The target was S-adenosyl-L-homocysteine hydrolase from Sphingobium, possibly a single domain of it. Its binding site was a mostly helical surface with a short adjoining loop, where hydrophobic side chains lay beside polar and positively charged ones. The binder was a 121-residue nanobody.

Target sequence: MKIRGVLAAAAVTMSLAGMSSQAIAATCWAQNAVEAAQVRGFETMLMVATLRCQIKGVDLSGDYNAFVRSKRAVLTGVNDELRAKFVGQGLKGNAALDAYDRFVTSIANSYGSGIGAPSCGEFKTILDGANAAPASRSALLALALEVGSDPVRQSDRCAGARIALAN

Starting nanobody: QVQLVESGGGSVQAGGSLRLSCAASGVISGIQSLGWFRQAPGKQREFVAAIILIGGIIYYADSVKGRFTITRDNAKNTMYLQMDSLKPEDTAVYYCNAIRMDYDRELNNYWGQGTQVTVSS

Structure prediction before any mutation:
């Protein structure tokens, strides 16, 4: 689903290029990229929790691998959309990859402490639900939102991607 | 495809120190965590210390906090475990562990052969 690049009224002058204006060249996050980040954050949360639980002697790597295997096409598409966001900012080659890598690393850092994390039994339940979900972007997005995966700040989103700021 | 080689084990008196090394080679891109586990005779393998590389977070078992320090030399692909104030209860075979994400984004475990640490009273 795409929001037609709804430009904030403060979208600055058209240093334009036709319809490639501020909305397309902007560094703000469009709705599809926000959703891709939310799903990517969910995958990263599952991965970090799997590593953390194995440290505690609870090996859930088989369940995690089953999730990745069954949802691979969706996860790949989400990661491609997320990488495309950084290319769309005008970054080239390695610079785009570096920006993507820093973003994914920041997500992992948010989960790495384990503070406030579910117990490994609770995580097993989350992972079972993820395995049972349909292999679709919308199903993984719903799961991501349920666990609070929301790595893009509201202030960084394009106007059409912000939650209720214009009320 | 990841090879892990431990070294540095041996015998020491209680209160002594040892430093273990774990050299990683082979296909090391994609390693997500590096850690140390140990197994005493008749016991299950237990966690000692780990670094989760994404995020750089370090974990220690409660039994070794304040006495053991895990560090890493990225240039040498080597992880270390400094073990100070050793106790007879630390006697075990120590194993290096790596968890690597493969190209298909699946997690796989790798283990070294182990190195013996013996702490006498």
């Amino acid at each position: 689903m795409k929001i037609r690049g709804v430009l904030a009224a403060a979208a600055v002058t058209m240093s334009l290029a036709g319809m490639s204006s501020q909305a397309i060249a902007a560094t703000c996050w469009a709705q599809n990229a926000v959703e891709a980040a939310q799903v990517r954050g969910f995958e990263t949360m599952l991965m970090v929790a799997t590593l953390r639980c194995q440290i505690k002697g609870v090996d859930l790597s088989g369940d995690y691998n089953a999730f990745v295997r069954s949802k691979r096409a969706v996860l790949t598409g989400v990661n491609d959309e997320l990488r495309a966001k950084f290319v769309g900012q005008g970054l080239k080659g390695n610079a785009a990859l570096d920006a993507y890598d820093r973003f994914v690393t920041s997500i992992a850092n948010s989960y790495g402490s384990g503070i406030g994390a579910p117990s490994c039994g609770e995580f097993k339940t989350i992972l079972d639900g993820a395995n049972a979900a349909p292999a679709s972007r919308s199903a993984l997005l719903a799961l991501a939102l349920e666990v609070g995966s929301d790595p893009v700040r509201q202030s960084d989103r394009c106007a059409g991607a912000r939650i209720a700021l214009a009320n | 495809q990841v090879q892990l080689v431990e070294s540095g084990g041996g015998s020491v008196q209680a209160g002594g120190s040892l430093r273990l090394s774990c050299a990683a080679s082979g296909v090391i891109s994609g390693i997500q965590s590096l850690g140390w586990f140990r197994q005493a005779p008749g016991k299950q393998r237990e966690f000692v210390a780990a670094i989760i590389l994404i995020g750089g977070i370090i974990y220690y078992a409660d039994s070794v906090k304040g006495r053991f320090t895990i560090t890493r030399d990225n240039a040498k692909n080597t992880m270390y475990l400094q073990m100070d104030s050793l106790k007879p209860e630390d006697t075990a075979v120590y194993y290096c562990n790596a968890i690597r994400m493969d190209y298909d984004r699946e997690l796989n475990n790798y283990w070294g052969q182990g190195t013996q640490v013996t702490v006498s009273s």

All complexes were modelled, and every binding outcome is a prediction drawn from those models, not a measurement. Residues are numbered sequentially along each chain, not by an antibody scheme. Mutations were always in the binder, and each candidate was built on and compared with the best design so far, called the template.

## Candidate 1: Y59→F/I99→M

In CDR2, Y59 lay against target R52 and I55 and hydrogen-bonded to the target's G112 backbone. In CDR3, I99 touched target L51 and Q54. The ranking was essentially unchanged, and the template stayed. Both replacements kept their packing partners, and binder L107 gained contact with target L51. Phenylalanine lacks the hydroxyl needed for the G112 bond, suggesting that this bond was dispensable.

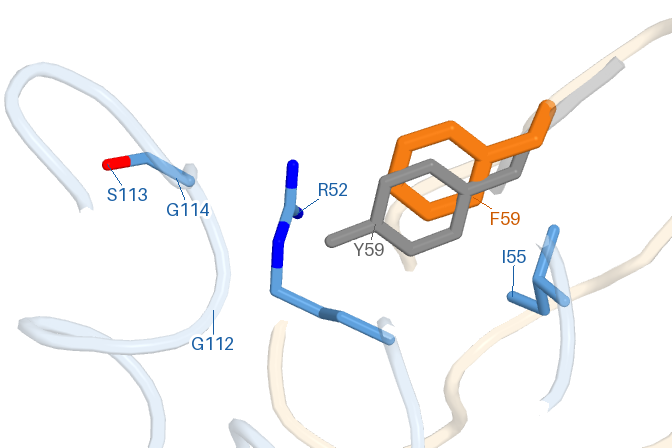
Y59→F with target R52, I55 and G112–G114; in close-ups the old side chain is gray, the new one orange and target residues blue. These views use one predicted model apiece and draw its polar contacts as dashes; some don't hold up in repeat predictions, and the text doesn't count them.

## Candidate 2: I57→T/I99→V/R105→P

CDR2's I57 rested on target G112, and I99 on target L51 and Q54. CDR3's R105 formed a salt bridge with target E43 but sat near the like-charged target R40. Predicted affinity fell sharply, and the mutations were dropped. T57 hydrogen-bonded to the G112 backbone, V99 kept only L51, and P105 met target V68. The pose shifted, and binder D104 lost its backbone bond to target R72. Proline restricts backbone geometry and may have distorted CDR3.

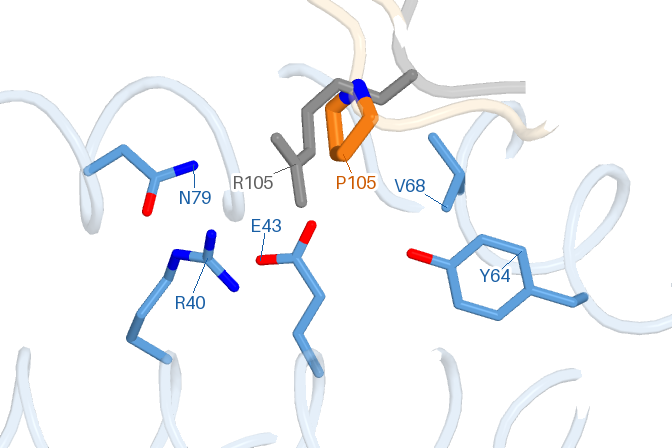
R105→P with target R40, E43, Y64 and V68.

## Candidate 3: R105→P/E106→D

R105 paired with target E43, while its neighbor E106 packed against target N65 and R69 and formed salt bridges with target R69 and R72. This candidate ranked far lower and was discarded. It could not be placed reliably on the target, so its contacts are unknown. Aspartate keeps the charge with less reach, but the proline could equally have been responsible.

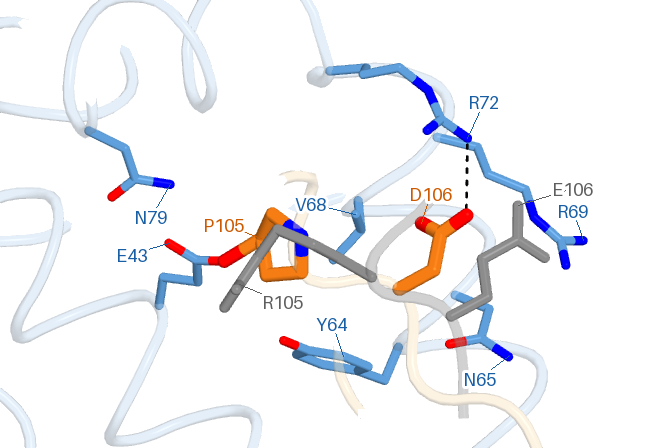
R105→P/E106→D with target E43, N65, R69 and R72.

## Candidate 4: G55→D/Y59→G

In CDR2, the G55 backbone hydrogen-bonded to target N109, and Y59 contacted target R52, I55 and G112. Predicted affinity held about level, leaving the template in place. D55 formed a salt bridge with R52, whereas G59 only grazed I55. Binder I57 left target G112, and binder N109 lost its bond to target Q54. The new charge pair may have offset these losses.

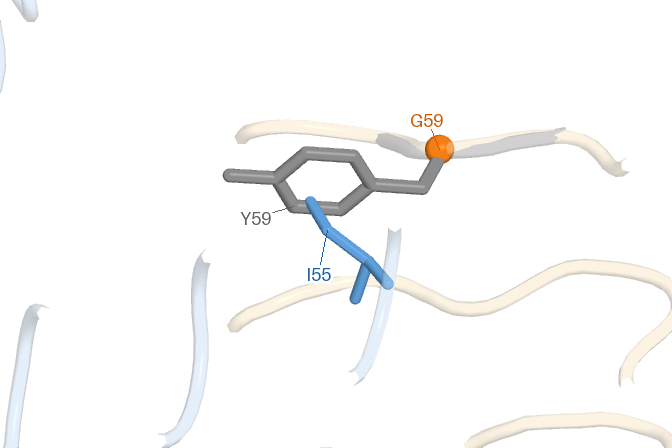
Y59→G with target I55, the old binder overlaid on the new pose.

## Candidate 5: I52→L/R105→I/N109→H

CDR2's I52 touched target L51 and I55, R105 paired with target E43, and CDR3's N109 hydrogen-bonded to target Q54. The modelled interface deteriorated badly, so nothing was kept. L52 retained only L51, and H109 touched Q54 without bonding. I105 packed against target V68 and L75 and made a backbone bond to target Y64. These gains perhaps failed to repay the lost polar pairings.

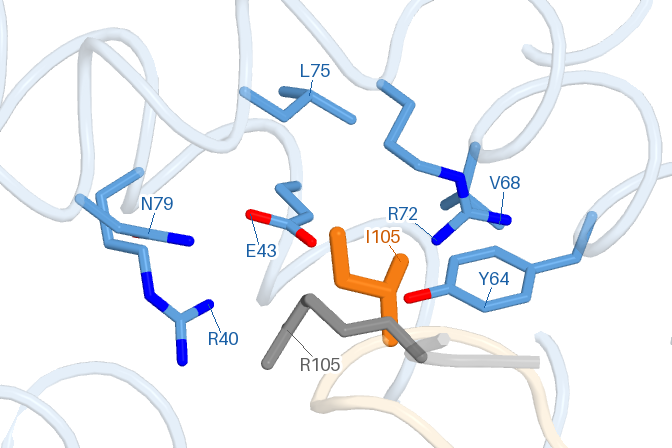
R105→I with target E43, Y64, V68 and L75.

## Candidate 6: R105→G/E106→W/N109→H

These CDR3 residues had bonded, respectively, to target E43, target R69 and R72, and target Q54. The combination was predicted to impair binding severely and was rejected. G105 made little contact, W106 lay against target N65, V68 and R69, and H109 touched Q54 and bonded to target D59 and S61. A neutral ring cannot balance two arginines, so the lost salt bridges at 106 were a plausible cause.

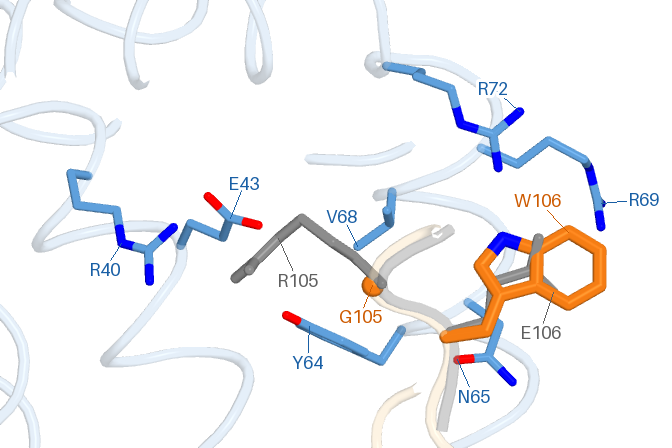
R105→G/E106→W with target E43, N65, V68, R69 and R72.

## Candidate 7: Q32→I/L107→T

CDR1's Q32 touched target L51. CDR3's L107 nestled among target M47, T50 and Y64, with a backbone bond to target N65. The candidate ranked much lower, and the template stood. I32 added contact with M47, but T107 kept only Y64 and the backbone bond, and binder I99 lost target Q54. Threonine, shorter and more polar, probably underfilled this largely hydrophobic patch.

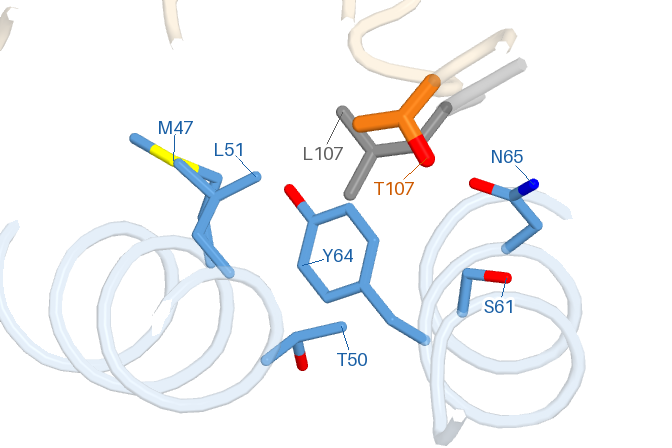
L107→T with target M47, T50, Y64 and N65.

## Candidate 8: S33→A/R105→K/L107→F

CDR1's S33 brushed target L51, R105 paired with target E43, and L107 packed against target M47, T50 and Y64. Predicted affinity dropped steeply, and these mutations were abandoned. A33 stayed peripheral, and K105 did not pair with E43. F107 kept leucine's partners and added target L51 and S61, while binder F47 and Y59 reached target K56. The added contacts do not explain the result, though the ring may have fitted poorly.

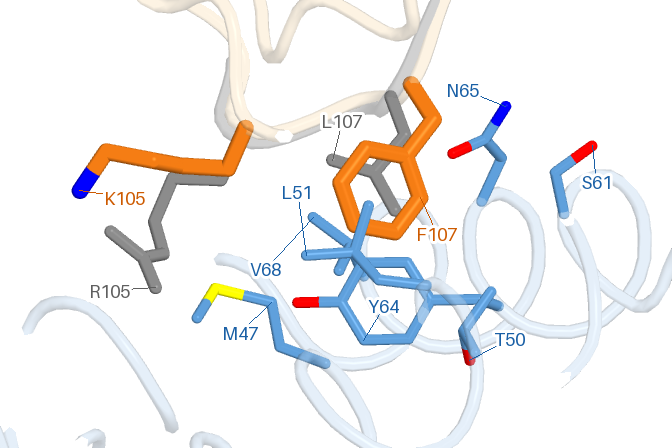
R105→K/L107→F with target M47, T50, L51, S61 and Y64.

## Candidate 9: I99→V/M101→Q

In CDR3, I99 contacted target L51 and Q54, while M101 only skimmed target M47 and Y64. The modelled interface improved, and this became the template. V99 kept L51, and Q101 hydrogen-bonded to Y64. Giving a loosely placed side chain an amide able to pair with tyrosine likely helped, although neither mutation was tested alone.

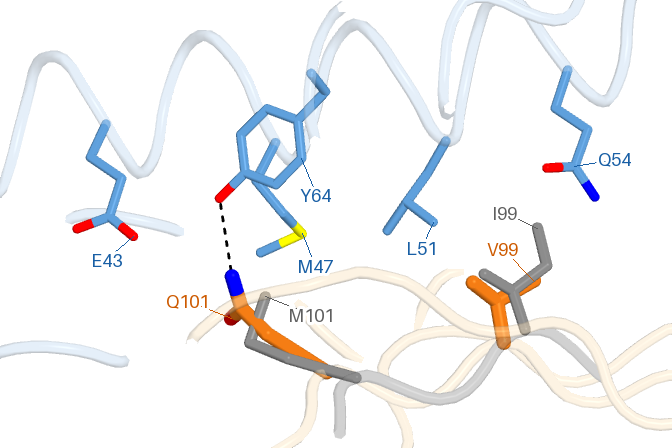
I99→V/M101→Q with target M47, L51, Q54 and Y64.

## Candidate 10: I54→A/D104→G

CDR2's I54 lay against target M47 and A108. CDR3's D104 engaged target R72 through packing, a salt bridge and a backbone bond. The pair was predicted to improve binding and was carried forward. A54 kept A108, and G104 kept the backbone bond. Binder Y103 gained contacts with target R40 and E43 and a bond to the target's L75 backbone, while binder R105 left both R40 and E43. Glycine's flexibility may have let CDR3 resettle, relieving the repulsion from R40.

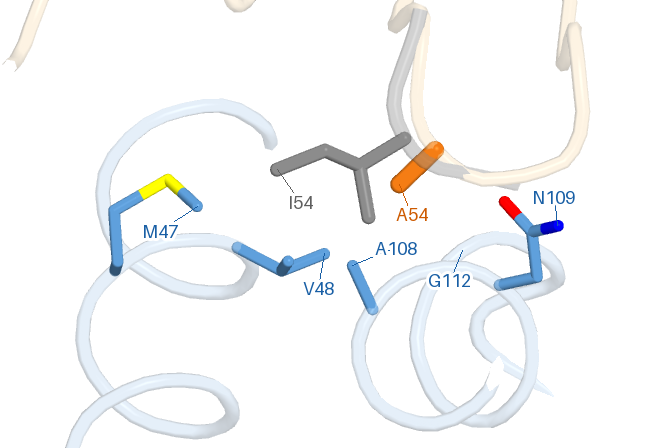
I54→A with target M47, V48 and A108.

## Candidate 11: S33→I/Y103→R/E106→N

S33 scarcely reached target L51, CDR3's Y103 lay against target R40, E43, L75 and N79, and E106 paired with target R69 and R72. This candidate ranked lower and was set aside. I33 packed against target L51 and I55, but R103 found no stable partner. N106 touched target N65 and hydrogen-bonded to R69, and binder R105 returned to R40 and E43. Losing the tyrosine's packing and the glutamate's charge probably outweighed the gains.

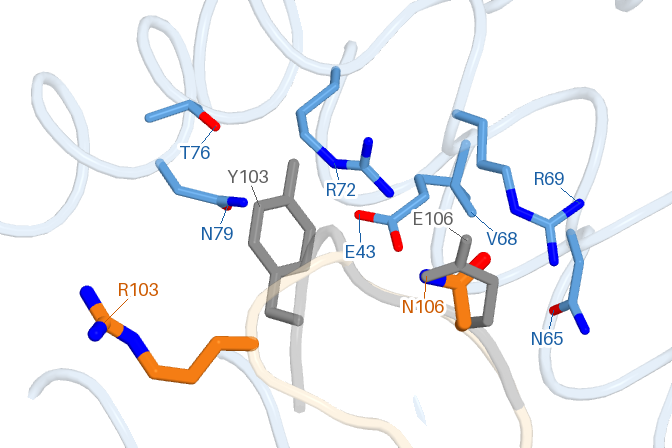
Y103→R/E106→N with target E43, N65, R69 and R72.

## Candidate 12: I52→L/I57→A/R105→G

I52 touched target L51, R52 and I55, I57 touched target G112 and S113, and R105 now sat near target R72. Predicted affinity rose, making this the template. L52 kept only L51, A57 kept G112, and G105 barely met the target. Binder A54 gained target V48, while binder Y103 lost its R40 and E43 contacts and its L75 bond. Removing a positive charge near R72 may have helped. R105→G had also appeared in candidate 6, but with different companion mutations and an E43 salt bridge to lose.

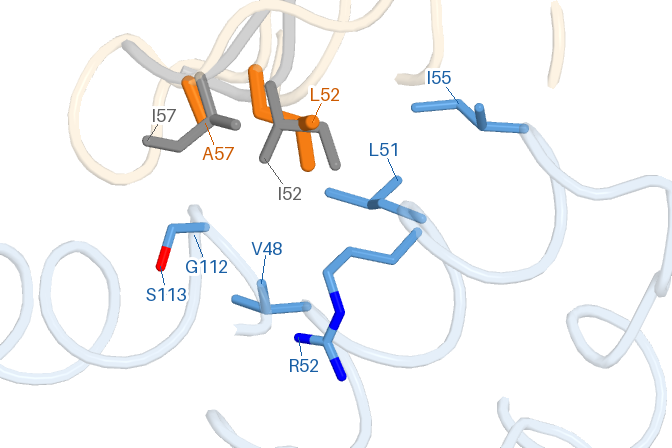
I52→L/I57→A with target L51, R52, I55, G112 and S113.

## Candidate 13: A57→V/G104→L

A57 rested on target G112, and the G104 backbone bonded to target R72. The ranking hardly moved, and the template was retained. V57 added target S113, and L104 preserved the bond. Position 104 apparently worked through its backbone, with no strict need for glycine.

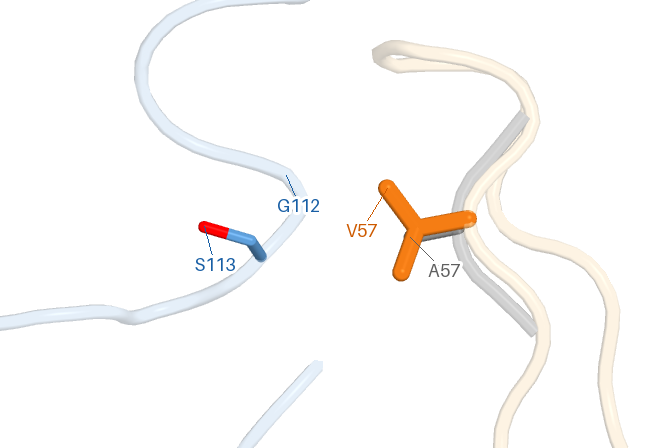
A57→V with target G112 and S113.

## Candidate 14: G55→A/L107→R

G55 made a backbone bond to target N109, and L107 occupied the patch formed by target M47, T50 and Y64. The candidate ranked far below the template and was discarded. No dependable binding pose emerged. Burying a charge in that patch would be costly, making R107 the likelier cause, especially as position 55 had tolerated aspartate in candidate 4.

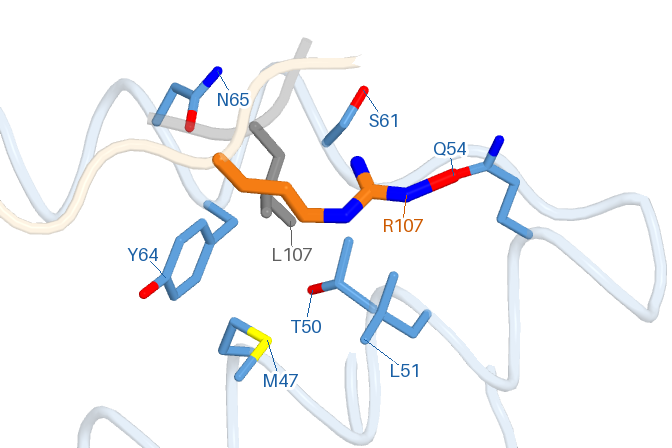
L107→R with target M47, T50, Y64 and N65.

## Candidate 15: A57→L/E106→Y

A57 touched target G112, and E106 formed salt bridges with target R69 and R72. The modelled interface deteriorated, so the template remained. L57 added target S113, while binder Y59 lost its bond to the S113 backbone. Y106 packed against target N65, V68, R69 and R72 and hydrogen-bonded to R72. Broader packing seemingly could not replace the negative charge.

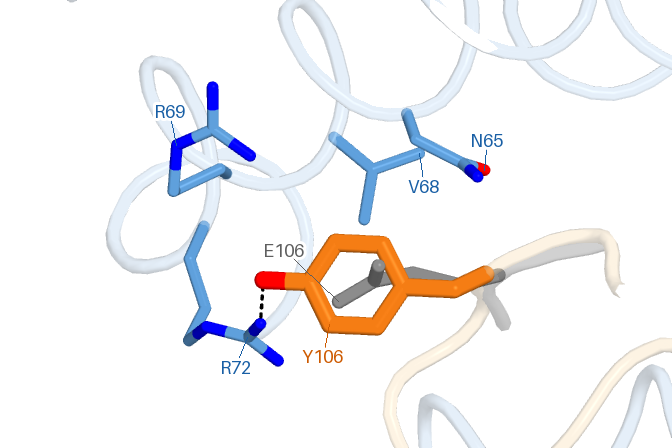
E106→Y with target N65, V68, R69 and R72, the old binder overlaid on the new pose.

## The resulting design

Candidate 12 was the best overall, ranking far higher than the start, with a confidently modelled interface. It carried I52→L/I54→A/I57→A/I99→V/M101→Q/D104→G/R105→G.

Final nanobody: QVQLVESGGGSVQAGGSLRLSCAASGVISGIQSLGWFRQAPGKQREFVAAILLAGGAIYYADSVKGRFTITRDNAKNTMYLQMDSLKPEDTAVYYCNAVRQDYGGELNNYWGQGTQVTVSS

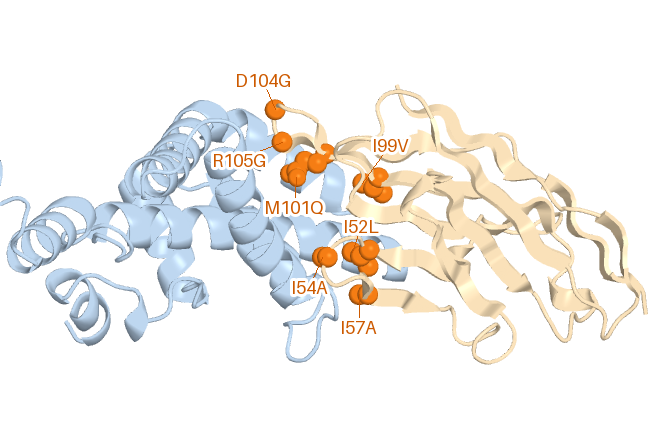
The final complex, with the target pale blue, the binder pale orange and side chains that differ from the start as orange spheres.

## What the target wants

The predictions favored two CDR3 anchors: glutamate at binder 106, pairing with target R69 and R72, and leucine at 107, fitting against target M47, T50 and Y64. Every candidate that altered either ranked lower, though always with other mutations present. Nearby, they favored Q101 bonding to target Y64, binder N109 bonding to target Q54, and a backbone bond from 104 to target R72.

Around target L51 and I55, the preferred design placed a mostly hydrophobic surface of binder Q32, F47, A50, L52, Y59 and V99. Alanine sufficed at binder 54 and 57, with G55 bonding to target N109. The models argued against neutralizing or shortening 106, putting polar, charged or aromatic side chains at 107, and placing proline at 105 or positive charge near the target's arginines. Extra contacts alone did not reliably raise predicted affinity.